User: The target is the ribonuclease VapC from Pseudomonadota: MRAADVFLDTNVVLYLLSADARKADVAETLIQRGGTVSVQVLNEAAAVARRKLQMPLAEIREWLAAVRACCAVVPLTVAEHDEALRLCERYALAFYDALIVAAALAAGAQVLYTEDLQPGLVIDGRLQVVNPFAVDN

The starting binder is a nanobody, numbered sequentially along its chain: EVQLVESGGGLVQPGGSLRLSCAASGFVFVLYRMSWVRQAPGKGLEWVSYISRGGSTINYADSVKGRFTISRDNSKNTLYLQMNSLRAEDTASYYCARHFGSGGGFVVWGQGTLVTVSS

The two are predicted to dock like this:
Amino acid sequence: MRAADVFLDTNVVLYLLSADARKADVAETLIQRGGTVSVQVLNEAAAVARRKLQMPLAEIREWLAAVRACCAVVPLTVAEHDEALRLCERYALAFYDALIVAAALAAGAQVLYTEDLQPGLVIDGRLQVVNPFAVDN
Amino acid sequence: EVQLVESGGGLVQPGGSLRLSCAASGFVFVLYRMSWVRQAPGKGLEWVSYISRGGSTINYADSVKGRFTISRDNSKNTLYLQMNSLRAEDTASYYCARHFGSGGGFVVWGQGTLVTVSS
């Protein structure tokens, strides 16, 4: 699967900061493969690191610069905003979840890696939601 | 498999200099904060120096400040420690360490490199 086919949610980026070695290793592997994130993913990661981890801004800057060195970054436009509203209505998603899905669709992704959405959900018949942190038995 | 391989140690007279290297493989080096730590014979680990992912934040233990310089080259996956004005009390095995999480925790994987400062 090509890097352009994969979109990474905010929790993937945040798990780089986790003391849980298994989840951190999964996150590193996904980021090393060079998927795509949106500017909104970077914004949310920064906000969580600042608020919950009280991480100094200089360290947040370096951390997210390292993510940006590994991943493609896509902007958000009015088109993604409109798409997010459609997705909220069609799939009953929370707005910021819908915005991440909209960015993934706009990027042409086939897979969205996230812990928070229902695993196995397929959006518009072309974007599959996958939880890469799940433990299968 | 995470690997950290230290090199550059040796025997040196007081006042001398050495440059240590730590070659990293098996993980995405640029994503991690790094430190040098050391262990004198029969003693516990002592933290020596810290460097952030991009090198914008650097800290030293008081015992080495002004004499040691930490650096990293993210394009070569290598961490460095320049040690000047060496003293007998700097004699130790030196290890590079990879930090985890967002706090002060770290892990040592390598065998270290021995630095002996003796007349």

Where does it sit on the target?

Reply: It sits on a mostly helical surface, using CDR1 and CDR2. In CDR1, the V28 backbone and Y32 hydrogen-bond to target E28, while V30 and L31 rest against target A66, with L31 also reaching target L16. In CDR2, residues 52 to 56 surround target E62 with hydrogen bonds, mostly from the backbone. These structures and all effects on binding are computed predictions, not measurements.

User: Take that design as the baseline, the best so far against which each candidate is compared. Is L31D+R53I predicted to bind better, worse or the same?

Reply: Worse, and the candidate cannot be placed reliably. Binder L31 lies against nonpolar target L16 and A66, where aspartate would bring a charge close to an already acidic surface. Isoleucine would also shorten the reach of binder R53, which lies along target E62 and W63. Either mutation could be responsible.

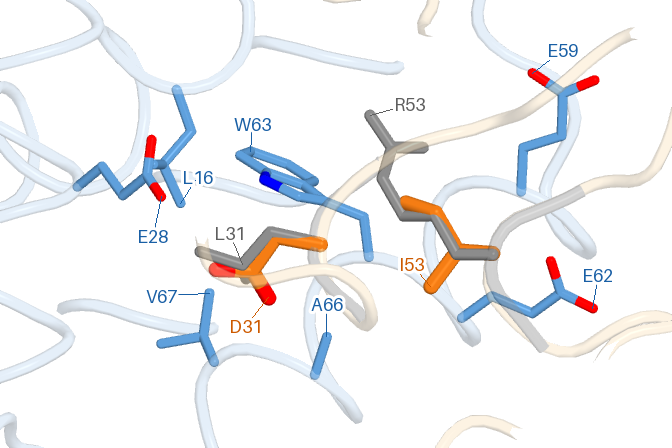
L31D+R53I laid onto the earlier pose near target L16, E62, W63 and A66, with old side chains gray, new ones orange and target residues blue. Each close-up shows one of several predicted models, with close polar atoms joined by dashes; the discussion ignores those that don't recur across predictions.

User: Would G54S+F100I help or hurt the predicted interaction?

Reply: Hurt, again with no trustworthy pose. Binder G54 gives a backbone hydrogen bond to target E62, and binder F100 only grazes target A19. Serine might disturb the CDR2 turn, or isoleucine might reshape CDR3, but the pair doesn't separate these possibilities.

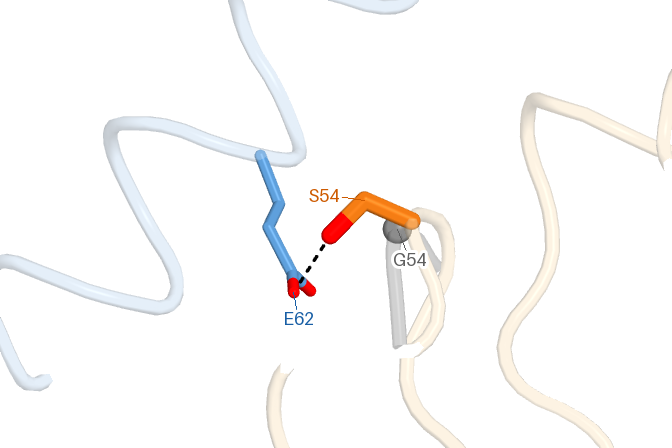
G54S beside target E62.

User: Is V30L+Y50H expected to increase affinity?

Reply: No, little change is expected, so the baseline stays. Leucine at binder position 30 meets target A66 just as valine does. Binder Y50 only brushes target E59, and histidine makes no lasting contact, so little seems gained or lost.

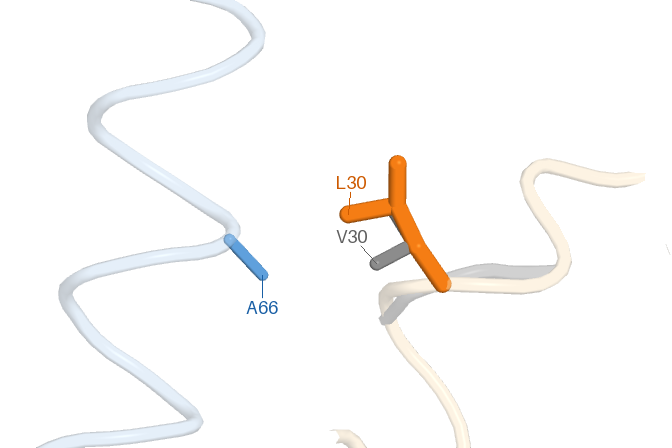
V30L beside target A66.

User: Assume Y50W were introduced. Is binding predicted to drop?

Reply: Yes, it's predicted to drop, and the pose becomes uncertain. Binder Y50's faint contact with target E59 hardly explains that. Since the candidate with the smaller histidine holds level, tryptophan may be too bulky here.

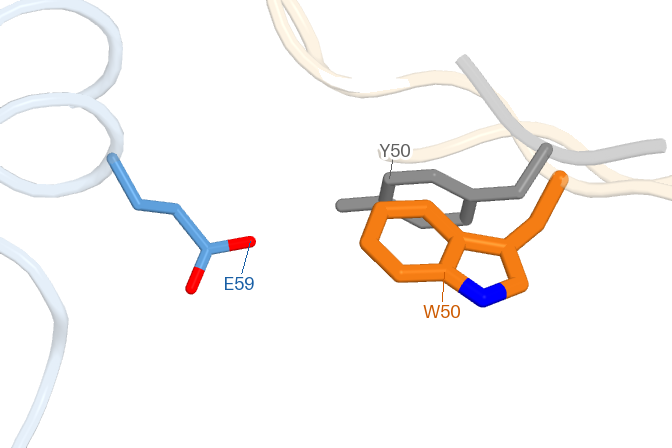
Y50W near target E59.

User: How does S102N compare with the baseline?

Reply: Better, by prediction, so it becomes the baseline. Binder S102 in CDR3 merely skims target L17 and L53. Asparagine rests against target L53 and hydrogen-bonds to its backbone, while its own backbone bonds to that of target L17. The longer polar side chain plausibly helps fasten CDR3, outweighing some lost packing between binder R53 and target E62.

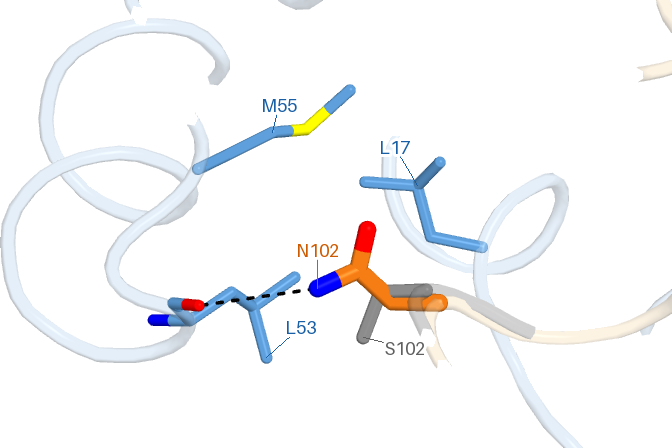
S102N among target L17, L53 and M55.

User: Would G54A+G101R help or hurt?

Reply: Help, in the prediction, and both mutations carry forward. Binder G101 has only faint contacts with target residues 17 to 19. Arginine lays its long side chain against target L16, L17 and A24 and forms salt bridges with D25 and E28, a good match for an acidic patch with a nonpolar edge.

Binder A54 keeps the backbone bond to target E62 and adds packing there. Elsewhere, binder R53 gains a salt bridge to target E59, binder L31 trades target A66 for E28, and binder G55 loses its bond to target E62. The arginine at 101 looks like the main contributor, though this pair can't establish that.

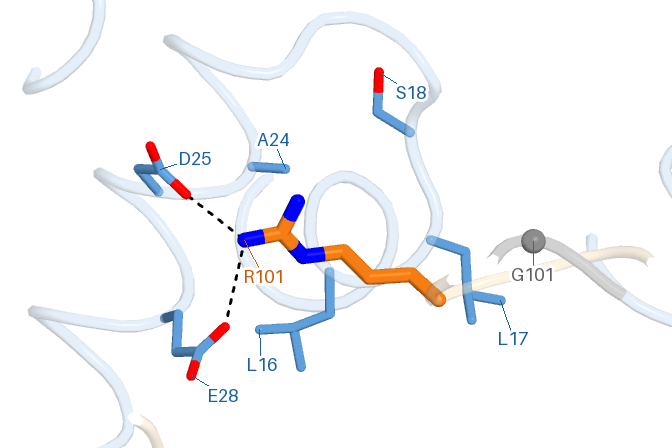
G101R, with the old binder laid onto the new pose, near target L16, L17, A24, D25 and E28.

User: Is S52L+R53Q expected to raise affinity?

Reply: Yes, an increase is expected, making this the new baseline. Binder position 52 exchanges serine's hydrogen bond to target E62 for leucine packing against E59 and E62. Glutamates have nonpolar stems that a leucine can cover. Binder Q53 gives up the salt bridge to target E59 and shifts from W63 to A66, keeping its backbone bond to E62.

Binder L31 now reaches target I31 and A66, and binder G55 regains its bond to target E62, although binder S56 loses its side-chain bond. A closer overall fit may outweigh the polar contacts given up.

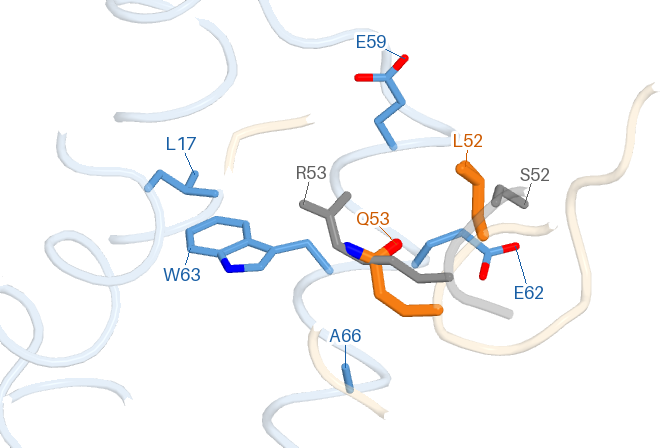
S52L+R53Q near target E59, E62, W63 and A66.

User: Suppose F27M were introduced. Is binding predicted to drop?

Reply: Yes, a drop is predicted. Both phenylalanine and methionine at binder position 27 only graze target E28, and binder R33 even gains contact with target E59, so the contacts don't explain it. The ring may support the shape of CDR1.

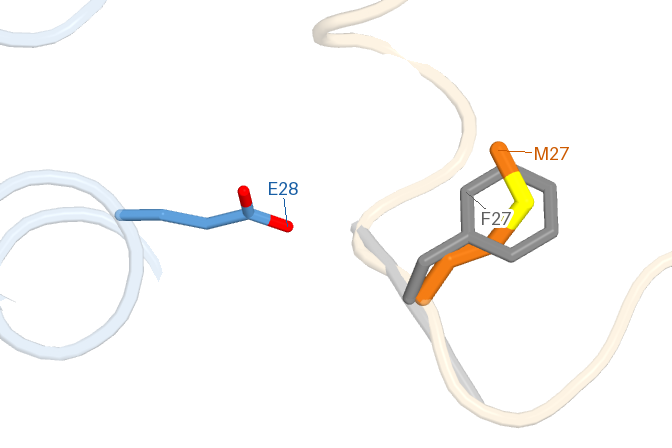
F27M near target E28.

User: Is S56A+V107D better, worse or the same?

Reply: It's predicted to be better, and both mutations join the baseline. Binder A56 keeps serine's backbone bond to target E62, and the hydroxyl it lacks is no longer bonding there anyway. Binder position 107 makes no steady target contact as either valine or aspartate. The contacts leave this gain unexplained.

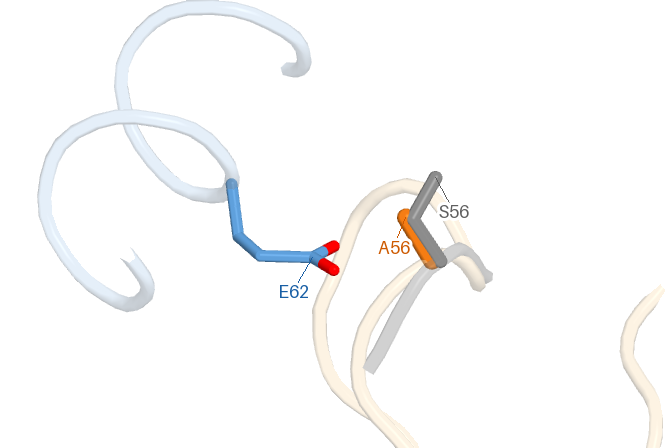
S56A beside target E62.

User: Would Y32L help or hurt?

Reply: Hurt, according to the prediction. Binder Y32 both hydrogen-bonds to target E28 and lies against it, whereas leucine hardly reaches it. The glutamate apparently favors a long side chain with a hydrogen-bond donor at its tip.

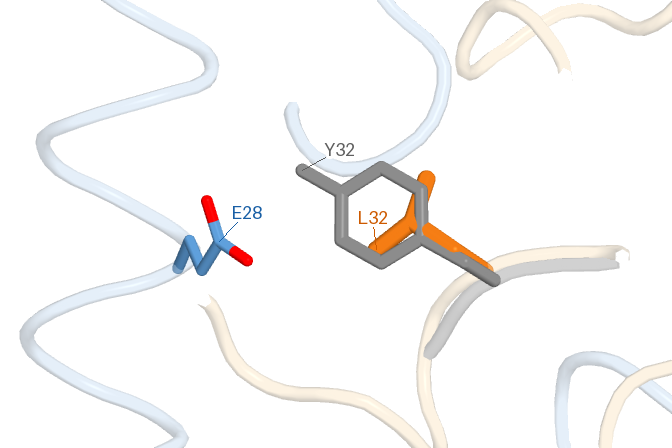
Y32L beside target E28.

User: Is R101W expected to increase affinity?

Reply: No, a large decrease is expected. Binder R101 touches target A24 and forms salt bridges with D25 and E28. Tryptophan instead settles against target L16, L17 and W63. With only this position changed, the result suggests that nonpolar contact cannot replace the charge pairing.

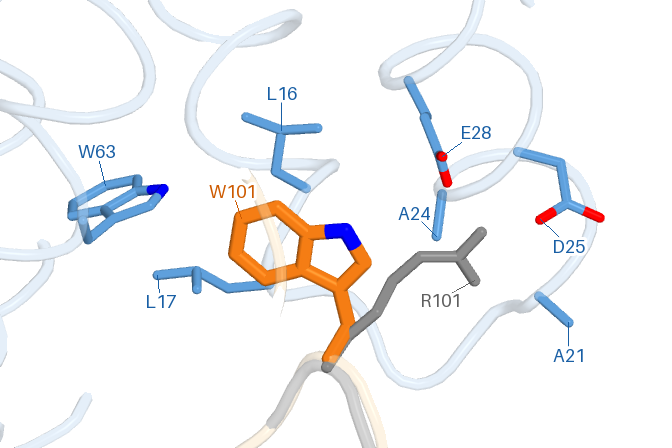
R101W among target L16, L17, A24, D25, E28 and W63.

User: Assume V28G+Y32L were introduced. Is binding predicted to fall?

Reply: Yes, it's predicted to fall. Binder G28 keeps the backbone bond to target E28 but loses valine's packing against E28 and Q32. Binder L32 again forfeits the tyrosine's hydrogen bond, and a new contact between binder L31 and target C70 doesn't compensate. Y32L is unfavorable alone, so glycine's share is unclear.

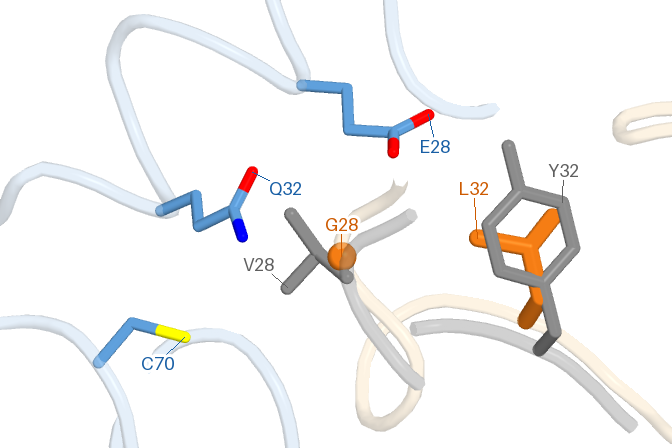
V28G+Y32L near target E28, Q32 and C70.

User: Where does Q53Y+R101W stand against the baseline?

Reply: It's predicted to be far worse. Binder W101 now rests against target A19, again without the salt bridges to D25 and E28. Binder Y53 lies against target E62 and W63 but lacks glutamine's backbone bond to E62 and its contact with A66. Binder L31 also loses target E28 and I31. R101W alone causes a large predicted drop, so tyrosine can't be judged separately.

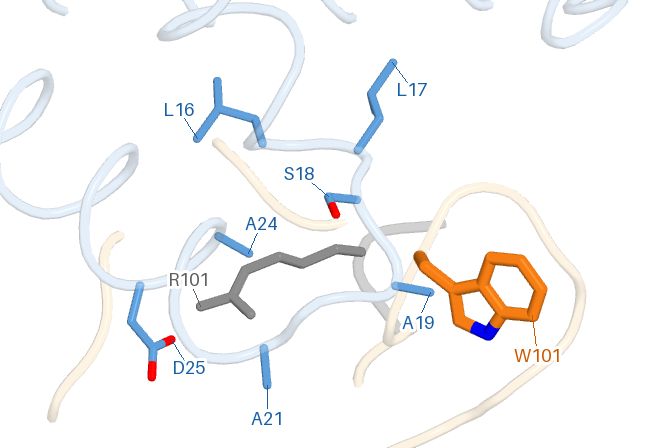
R101W near target L16, L17, A19, A24 and D25.

User: Would Q53R+A54G help or hurt?

Reply: Hurt badly, by prediction, with no dependable pose. In the baseline, binder Q53 and A54 both give backbone bonds to target E62, and Q53 also lies against E62 and A66. These mutations restore the starting residues, which do make such bonds in the starting design. Their suitability therefore seems to depend on the rest of the binder, perhaps the neighboring L52.

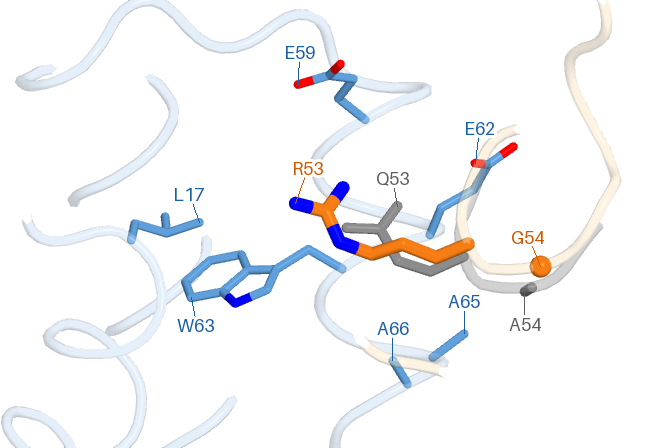
Q53R+A54G near target E59, E62, W63 and A66.

User: Is Q53L+A54S expected to improve affinity?

Reply: No, a large decrease is expected, and no reliable pose shows what becomes of the bonds to target E62. Leucine removes binder Q53's polar tip, while serine adds a hydroxyl within the CDR2 turn. Both candidates with serine at binder position 54 fare poorly, but each carries another mutation, so serine is only a suspect.

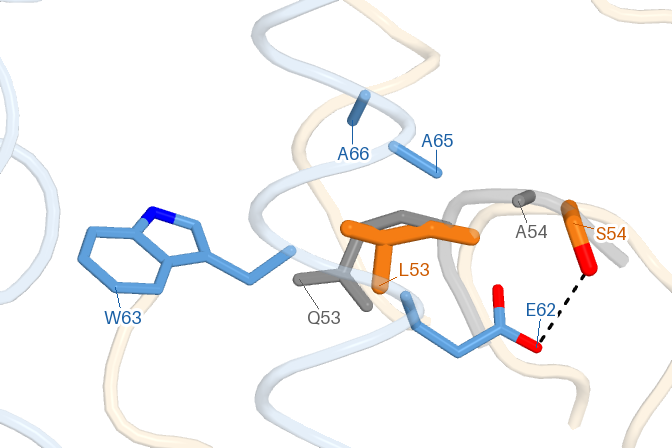
Q53L+A54S near target E62, W63, A65 and A66.

User: Which design comes out best overall?

Reply: The one carrying S52L+R53Q+G54A+S56A+G101R+S102N+V107D. It is predicted to bind far better than the start, with a confidently modelled interface.

Its sequence is: EVQLVESGGGLVQPGGSLRLSCAASGFVFVLYRMSWVRQAPGKGLEWVSYILQAGATINYADSVKGRFTISRDNSKNTLYLQMNSLRAEDTASYYCARHFRNGGGFDVWGQGTLVTVSS

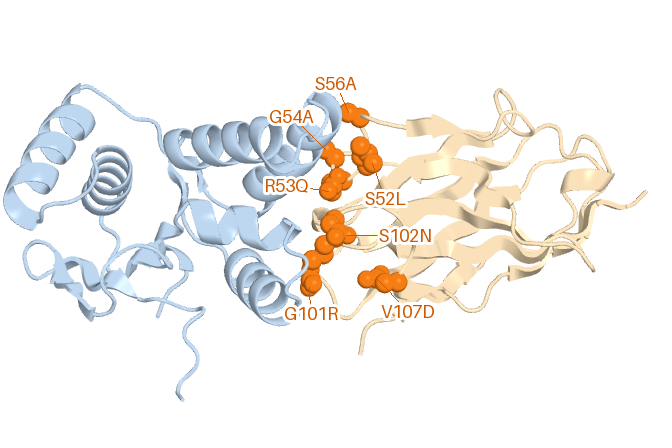
The final complex, with the target pale blue, the binder pale orange and side chains that differ from the start as orange spheres.

User: What does this target want from a binder?

Reply: The predictions favor engaging two acidic areas and covering the nonpolar surface between them. At target D25 and E28, they favor a long, positive side chain at binder position 101. Target E28 also takes hydrogen bonds from binder Y32 and the backbone of binder V28.

At target E62, they favor a CDR2 turn offering backbone hydrogen bonds from positions 53 to 57, with leucine at 52, glutamine at 53, small residues at 54 to 56 and a further bond from the T57 side chain. Binder R33 pairs with nearby target E59. Between the two areas, nonpolar binder V30 and L31 cover target A66, with L31 extending to L16 and I31. Asparagine at binder position 102 is also favored, although its contacts are not among the main ones in the final interface.

In the binder, the predictions argue against tryptophan at 101 or 50, leucine at 32 and methionine at 27. On evidence from paired mutations only, they also discourage aspartate at 31 and replacing Q53 and A54 together once the surrounding CDR2 residues are in place.